# Shaping a minibinder against Bacillus subtilis YuzD

The starting design was an 88-residue minibinder that laid its β-strands against YuzD, a putative disulfide oxidoreductase from Bacillus subtilis. All structures and binding verdicts here came from computation, not experiment.

Target sequence: MMKPVMLSVYGAENVCASCVNMPTAKDTYEWLEAALKRKYPNQPFEMQYIDIHEPPDNEHAKELAEKIRNDEYFYPLVLVEDKIVGEGNPKLKDVYEEMEKHGYTENR

Starting binder: QLFIYFKNKKEEPRDLIMFDDEDENMMSLSIKDGKIILSGKGKSIEVPGKLSSVKKLEGSQEVELLDPEAYEELKDFIEKALELFKNQ

The predicted pose of the binder on its target:
Amino acid sequence: MMKPVMLSVYGAENVCASCVNMPTAKDTYEWLEAALKRKYPNQPFEMQYIDIHEPPDNEHAKELAEKIRNDEYFYPLVLVEDKIVGEGNPKLKDVYEEMEKHGYTENR
Amino acid sequence: QLFIYFKNKKEEPRDLIMFDDEDENMMSLSIKDGKIILSGKGKSIEVPGKLSSVKKLEGSQEVELLDPEAYEELKDFIEKALELFKNQ
């Protein structure tokens, strides 16, 4: 009995001209979603994008969004459930390892 | 098998290609006005060369599914670009 895990990507819109060559937080969200669907094609998961300036109405998301706005973390910030698995440019290895602790297995 | 994700946004005048390196760090290529910039791990470099098959790509999805021939061109280009990146 496995419930889909929730992955969360915290970010904000980039407004700096020197950032035009870099992935945005939404780009990271889309890439991660595609990578996970490839890795676990028969094991559903849920994803959400959280704008750090408009976090959802729950205390954990509000607190974490505030920490990012106060430069305590770099965004995009990636969580599997409540665990931070990526800060800035995520490593797929770290995301996969946390997913596998929740019972996900690469489909052979 | 190298995972390569292509993204084109109409409001942004560049193509973005996202992939992971051999250590599974997220890397990206930005293609604008003939310039190709490889970024990741806190730095960026300009990579010489051209990617002719990328001009035909549209949408946002895995390149292997979208255009297998573009996938092979990008795979070869990425290998060379990562070698250059390691030497700088």

At the centre, the binder's Phe3, Tyr5, Met18 and Met26 gathered around the target's Trp31, while its Leu16 and Ser28 helped cover target Pro23. Binder Lys7, Lys9 and Arg14 formed salt bridges with target Asp27, and binder Glu62 and Glu64 did so with target Arg38.

## The rim and the loops near target Arg38

The first mutant was D20T+K41E+E62N+E72K. Binder Asp20 had rested against target Trp31 and Leu92, Lys41 had grazed target Asn89, Glu62 had paired with target Arg38, and Glu72 had no lasting contact. The mutant was about level with the start by the score and was set aside. Thr20 kept the same neighbours, and Asn62 hydrogen-bonded to Arg38, suggesting that this salt bridge was replaceable.

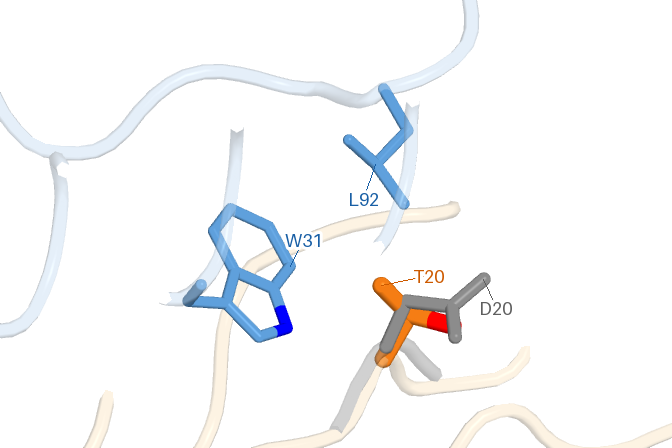
D20T beside target Trp31 and Leu92, with the old side chain gray, the new one orange and target residues blue. Each close-up shows one of several predicted models, with close polar atoms joined by dashes; the text goes by what most predictions agree on, which may be fewer bonds.

K10P+P13K changed a loop lysine and a second-strand proline, neither in steady contact with YuzD. Superior by the score, this mutant became the working design. The new residues made no steady contact either, so contacts did not explain the gain. Proline restricts the backbone and may have suited the loop better than the strand.

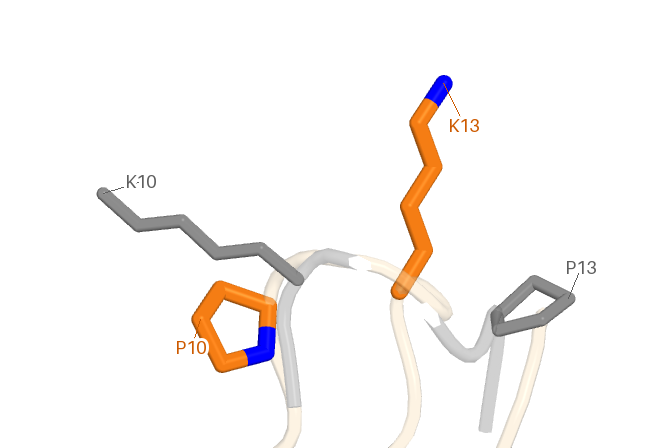
K10P and P13K, with no target residue near enough to draw.

E62H replaced a glutamate that lay against target Arg38 and paired with its charge. The score was essentially unchanged, and Glu62 stayed. Histidine touched target Ala34 and Arg38 and hydrogen-bonded to the Ala34 backbone, perhaps offsetting the lost salt bridge.

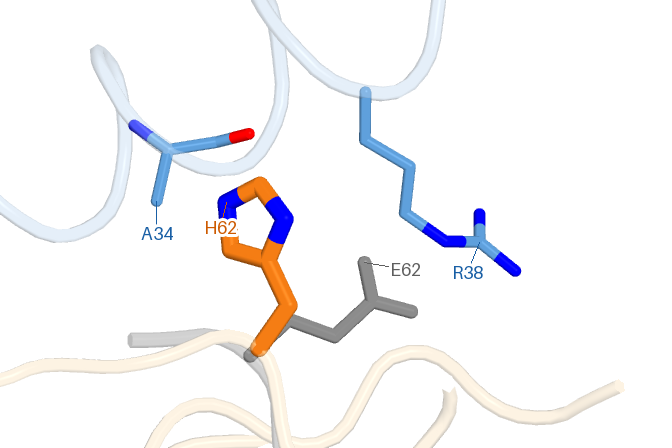
E62H with target Ala34 and Arg38.

## Along the target helix bearing Glu30 and Trp31

In Q1V+M18F+S39V+S60Y, the old Met18 had nestled against target Pro23, Asp27 and Trp31. The other contacts had been faint: Gln1 with target Arg38, Ser39 with target Asn21 and Met22, and Ser60 with target Glu30. By the score, the mutant was far inferior and was dropped. Phe18 kept methionine's partners, Val39 packed more closely, Tyr60 hydrogen-bonded to Glu30, and Val1 lost touch. However, binder Tyr5 and Lys7 stopped packing against Glu30. The rigid new rings may have disturbed the fit, though no single mutation could be blamed.

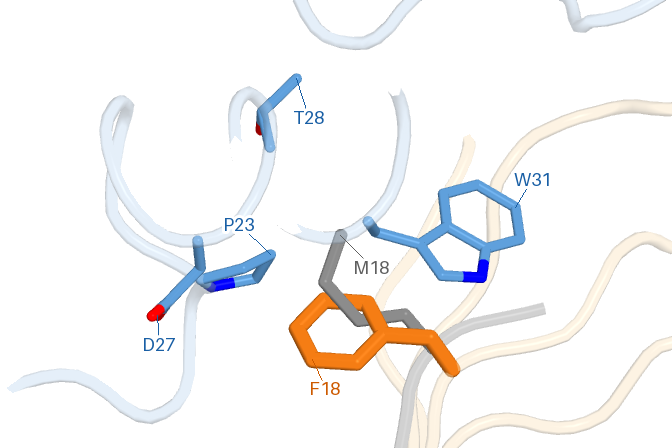
M18F among target Pro23, Asp27, Thr28 and Trp31.

S60F+E64D altered two loop residues that had only brushed target Glu30 and Arg38, respectively. It proved inferior by the score and was discarded. Asp64 formed a salt bridge with Arg38, but Phe60 found no steady partner, and binder Tyr5 lost its packing against target Glu30 and Ala34. Both mutants with a ring at position 60 had loosened Tyr5, hinting that bulk there was disruptive.

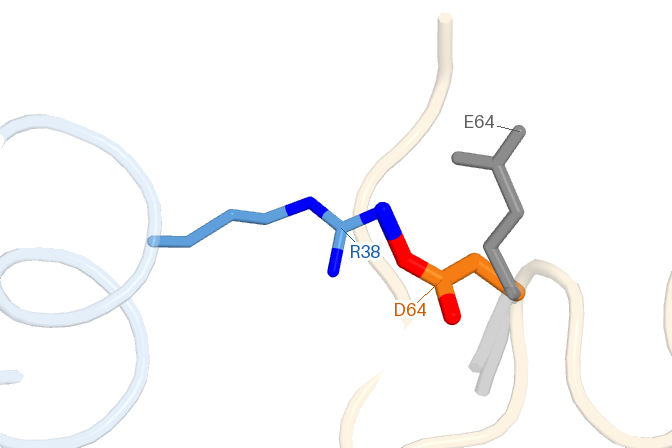
E64D next to target Arg38.

## The strand beside target Leu92 and Lys93

E24G removed a third-strand side chain that had leaned on target Lys93. The result was slightly superior by the score and became the working design. Gly24 only skimmed target Pro90, Lys91 and Leu92, which offered no clear explanation for the small gain.

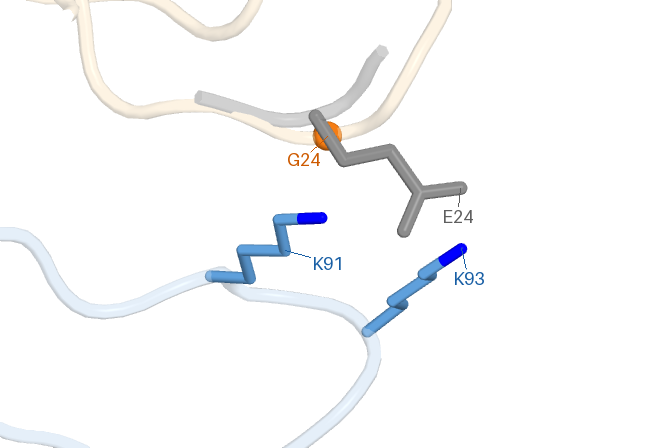
E24G near target Lys91 and Lys93.

G24E+E62V reversed that lightly touching glycine and removed the Glu62 salt bridge to target Arg38. The score showed a near tie, so Gly24 and Glu62 remained. Glu24 again met target Lys93, while Val62 grazed target Ala34 and Arg38. The two effects may have been small or may have cancelled.

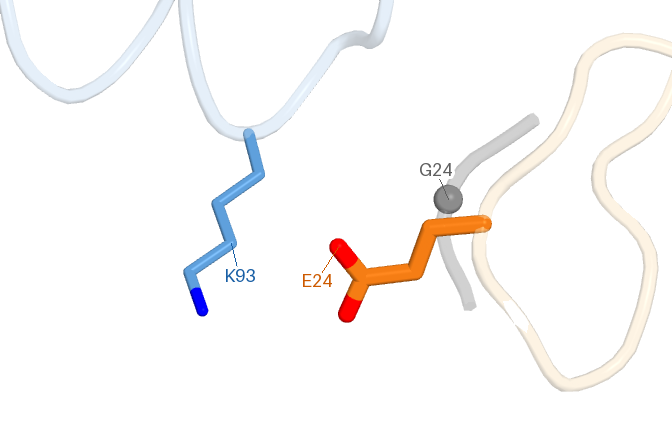
G24E with target Lys93.

Next came D20T+G24E+E62H+L66D. Asp20 had touched target Leu92, Gly24 had skimmed the same region, Glu62 had paired with target Arg38, and Leu66 had no steady partner. This combination was slightly superior by the score, and all four mutations were carried forward. Thr20 contacted target Trp31 and Leu92. Glu24 made a backbone-to-backbone hydrogen bond with Leu92 and also bonded to the backbone of target Lys93, while His62 and Asp66 had no lasting contacts. An uncharged threonine plausibly suited the nonpolar patch, but D20T had also appeared in a neutral mutant, so the credit belonged to the combination.

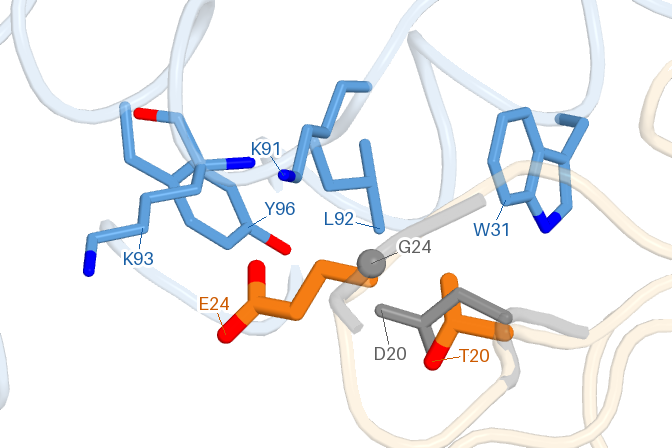
G24E and D20T with target Trp31, Lys91, Leu92, Lys93 and Tyr96.

## The sheet face and its flanking loops

Y5K+R14I+I37T+E64W spanned the interface. Tyr5 had lain against target Glu30, Trp31 and Ala34, hydrogen-bonding to Glu30. Arg14 had touched target Val20 and bonded to target Asn21, which Ile37 also contacted, and Glu64 had paired with target Arg38. The mutant was far inferior by the score and was rejected. It could not be placed reliably on YuzD, leaving its contacts unknown. Losing a central ring and several polar links together was probably too much.

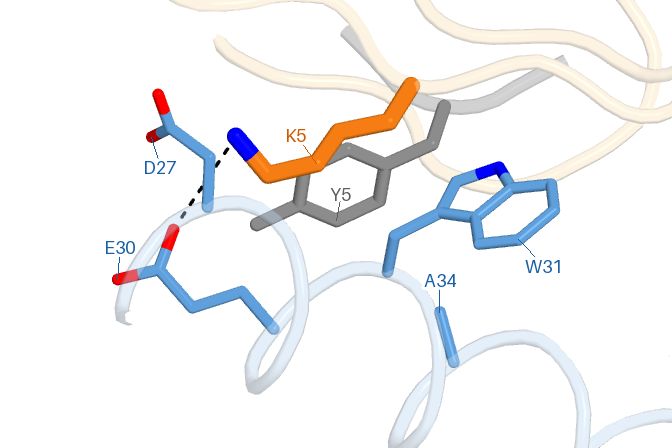
Y5K with target Asp27, Glu30, Trp31 and Ala34.

S39T+E64D changed a serine in faint contact with target Asn21 and Met22, and a glutamate paired with target Arg38. The score hardly moved, and neither mutation was kept. Thr39 remained marginal and Asp64 preserved the salt bridge, suggesting that either acid could serve. That made Phe60 the likelier cause of the earlier S60F+E64D loss.

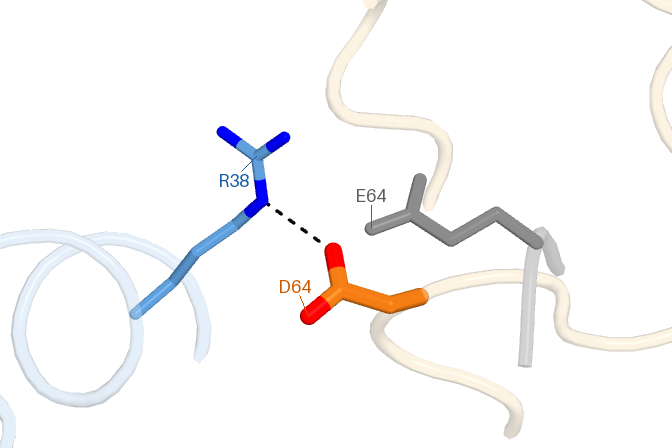
E64D beside target Arg38, with the old binder laid onto the new pose.

Q1V replaced the binder's first residue, whose backbone had hydrogen-bonded to target Arg38. It was neither superior nor inferior by the score, so Gln1 stayed. Valine kept the bond, as might be expected of a contact made by the main chain.

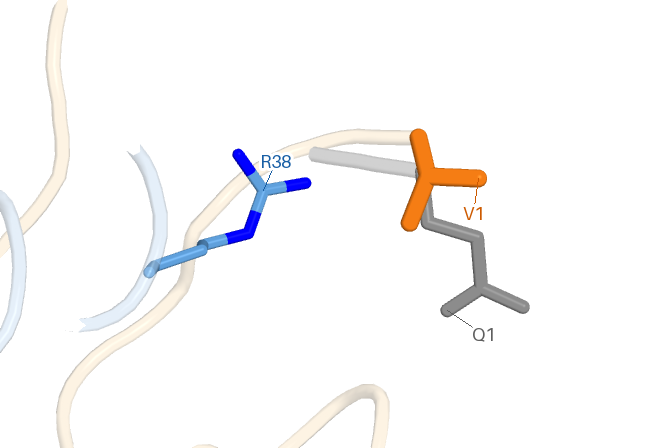
Q1V next to target Arg38.

## The strands between target Pro23 and Lys93

N25Y+S28L enlarged two third-strand residues. Asn25 had brushed target Pro90 and Lys91, and Ser28 had sat against target Pro23. The pair came out far inferior by the score and was dropped. Tyr25 hydrogen-bonded to Lys91, but Leu28 met target Met22 instead of Pro23, and binder Leu16 lost its hold on target Pro23 and Asp27. Leucine may have crowded a close-fitting spot, although it was never tested alone.

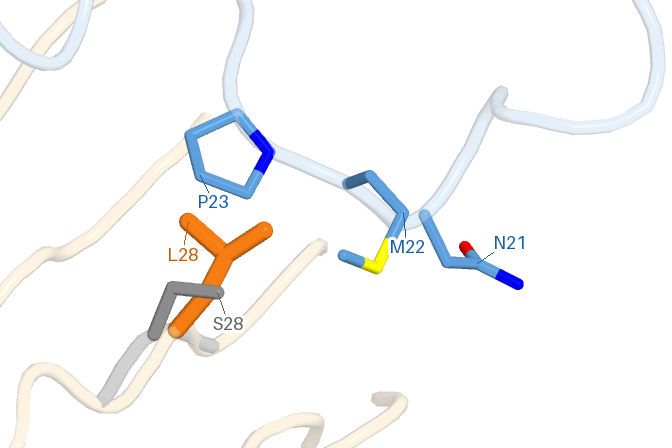
S28L with target Asn21, Met22 and Pro23.

E24G then returned, now removing a glutamate that touched target Lys93 and bonded to the backbones of target Leu92 and Lys93. This time it was inferior by the score, and Glu24 was retained. Glycine kept the Leu92 bond but lost Lys93, and binder Tyr5 parted from target Glu30. Glutamate apparently mattered more in this background, where it made hydrogen bonds that it had lacked when first removed.

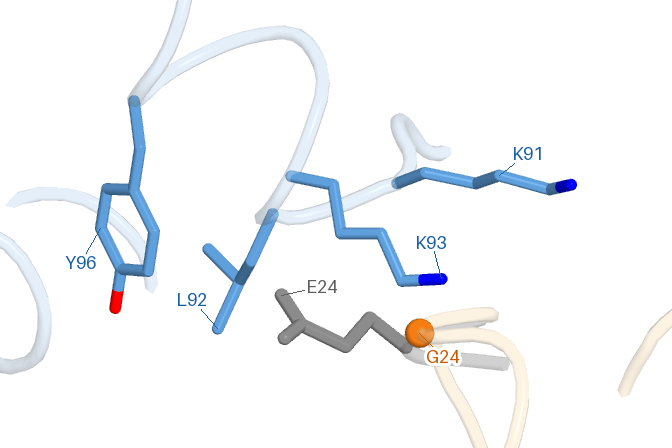
E24G among target Lys91, Leu92, Lys93 and Tyr96.

R14V+M18W+E24D+M26F altered the second and third strands. Arg14 had engaged target Val20 and Asn21, and Glu24 target Leu92 and Lys93. Both methionines had touched target Trp31, with Met18 also reaching target Pro23 and Asp27, and Met26 target Asn89 and Pro90. Far inferior by the score, the mutant was discarded. No trustworthy bound arrangement emerged. Bulky rings may have fitted poorly where flexible methionines had lain, but the other mutations could also have contributed.

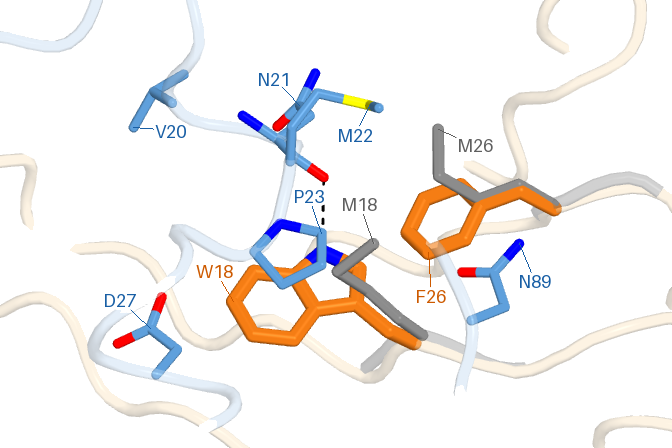
M18W and M26F near target Pro23, Asp27 and Asn89, with the old binder laid onto the new pose.

## What YuzD wanted from a binder

The best design carried K10P+P13K+D20T+E62H+L66D. It was far superior to the start by the score, and its interface was predicted with confidence.

Final binder: QLFIYFKNKPEEKRDLIMFTDEDENMMSLSIKDGKIILSGKGKSIEVPGKLSSVKKLEGSQHVELDDPEAYEELKDFIEKALELFKNQ

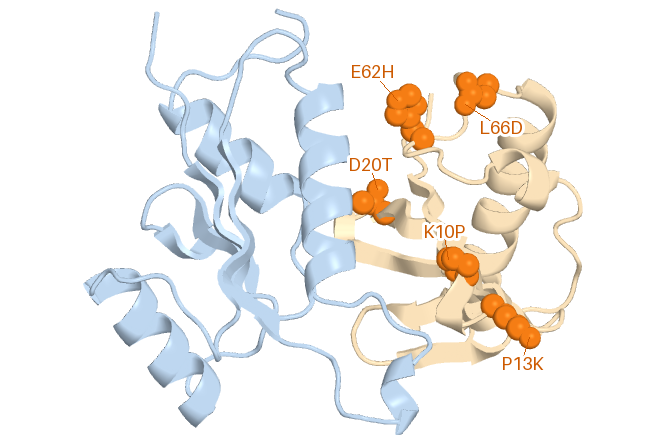
The final complex, with the target pale blue, the binder pale orange and side chains that differ from the start as orange spheres.

The predictions favored keeping the binder's aromatic Phe3 and Tyr5 and flexible Met18 and Met26 around target Trp31, with Leu16 and a small Ser28 over target Pro23. Around that centre, binder Lys7 and Lys9 supplied positive charge for target Asp27, Arg14 and Ser30 hydrogen-bonded to target Asn21, and an acid at position 64 met target Arg38. Binder Thr20 and Glu24 suited the target's Leu92 edge in the final background, while positions 1 and 62 tolerated variety.

The predictions disfavored combinations that put rings at binder positions 18, 26 or 60, enlarged positions 25 and 28, or replaced Tyr5 or Arg14. They favored an intact centre, with Tyr5 seated against target Glu30, and changes at or beyond the rim.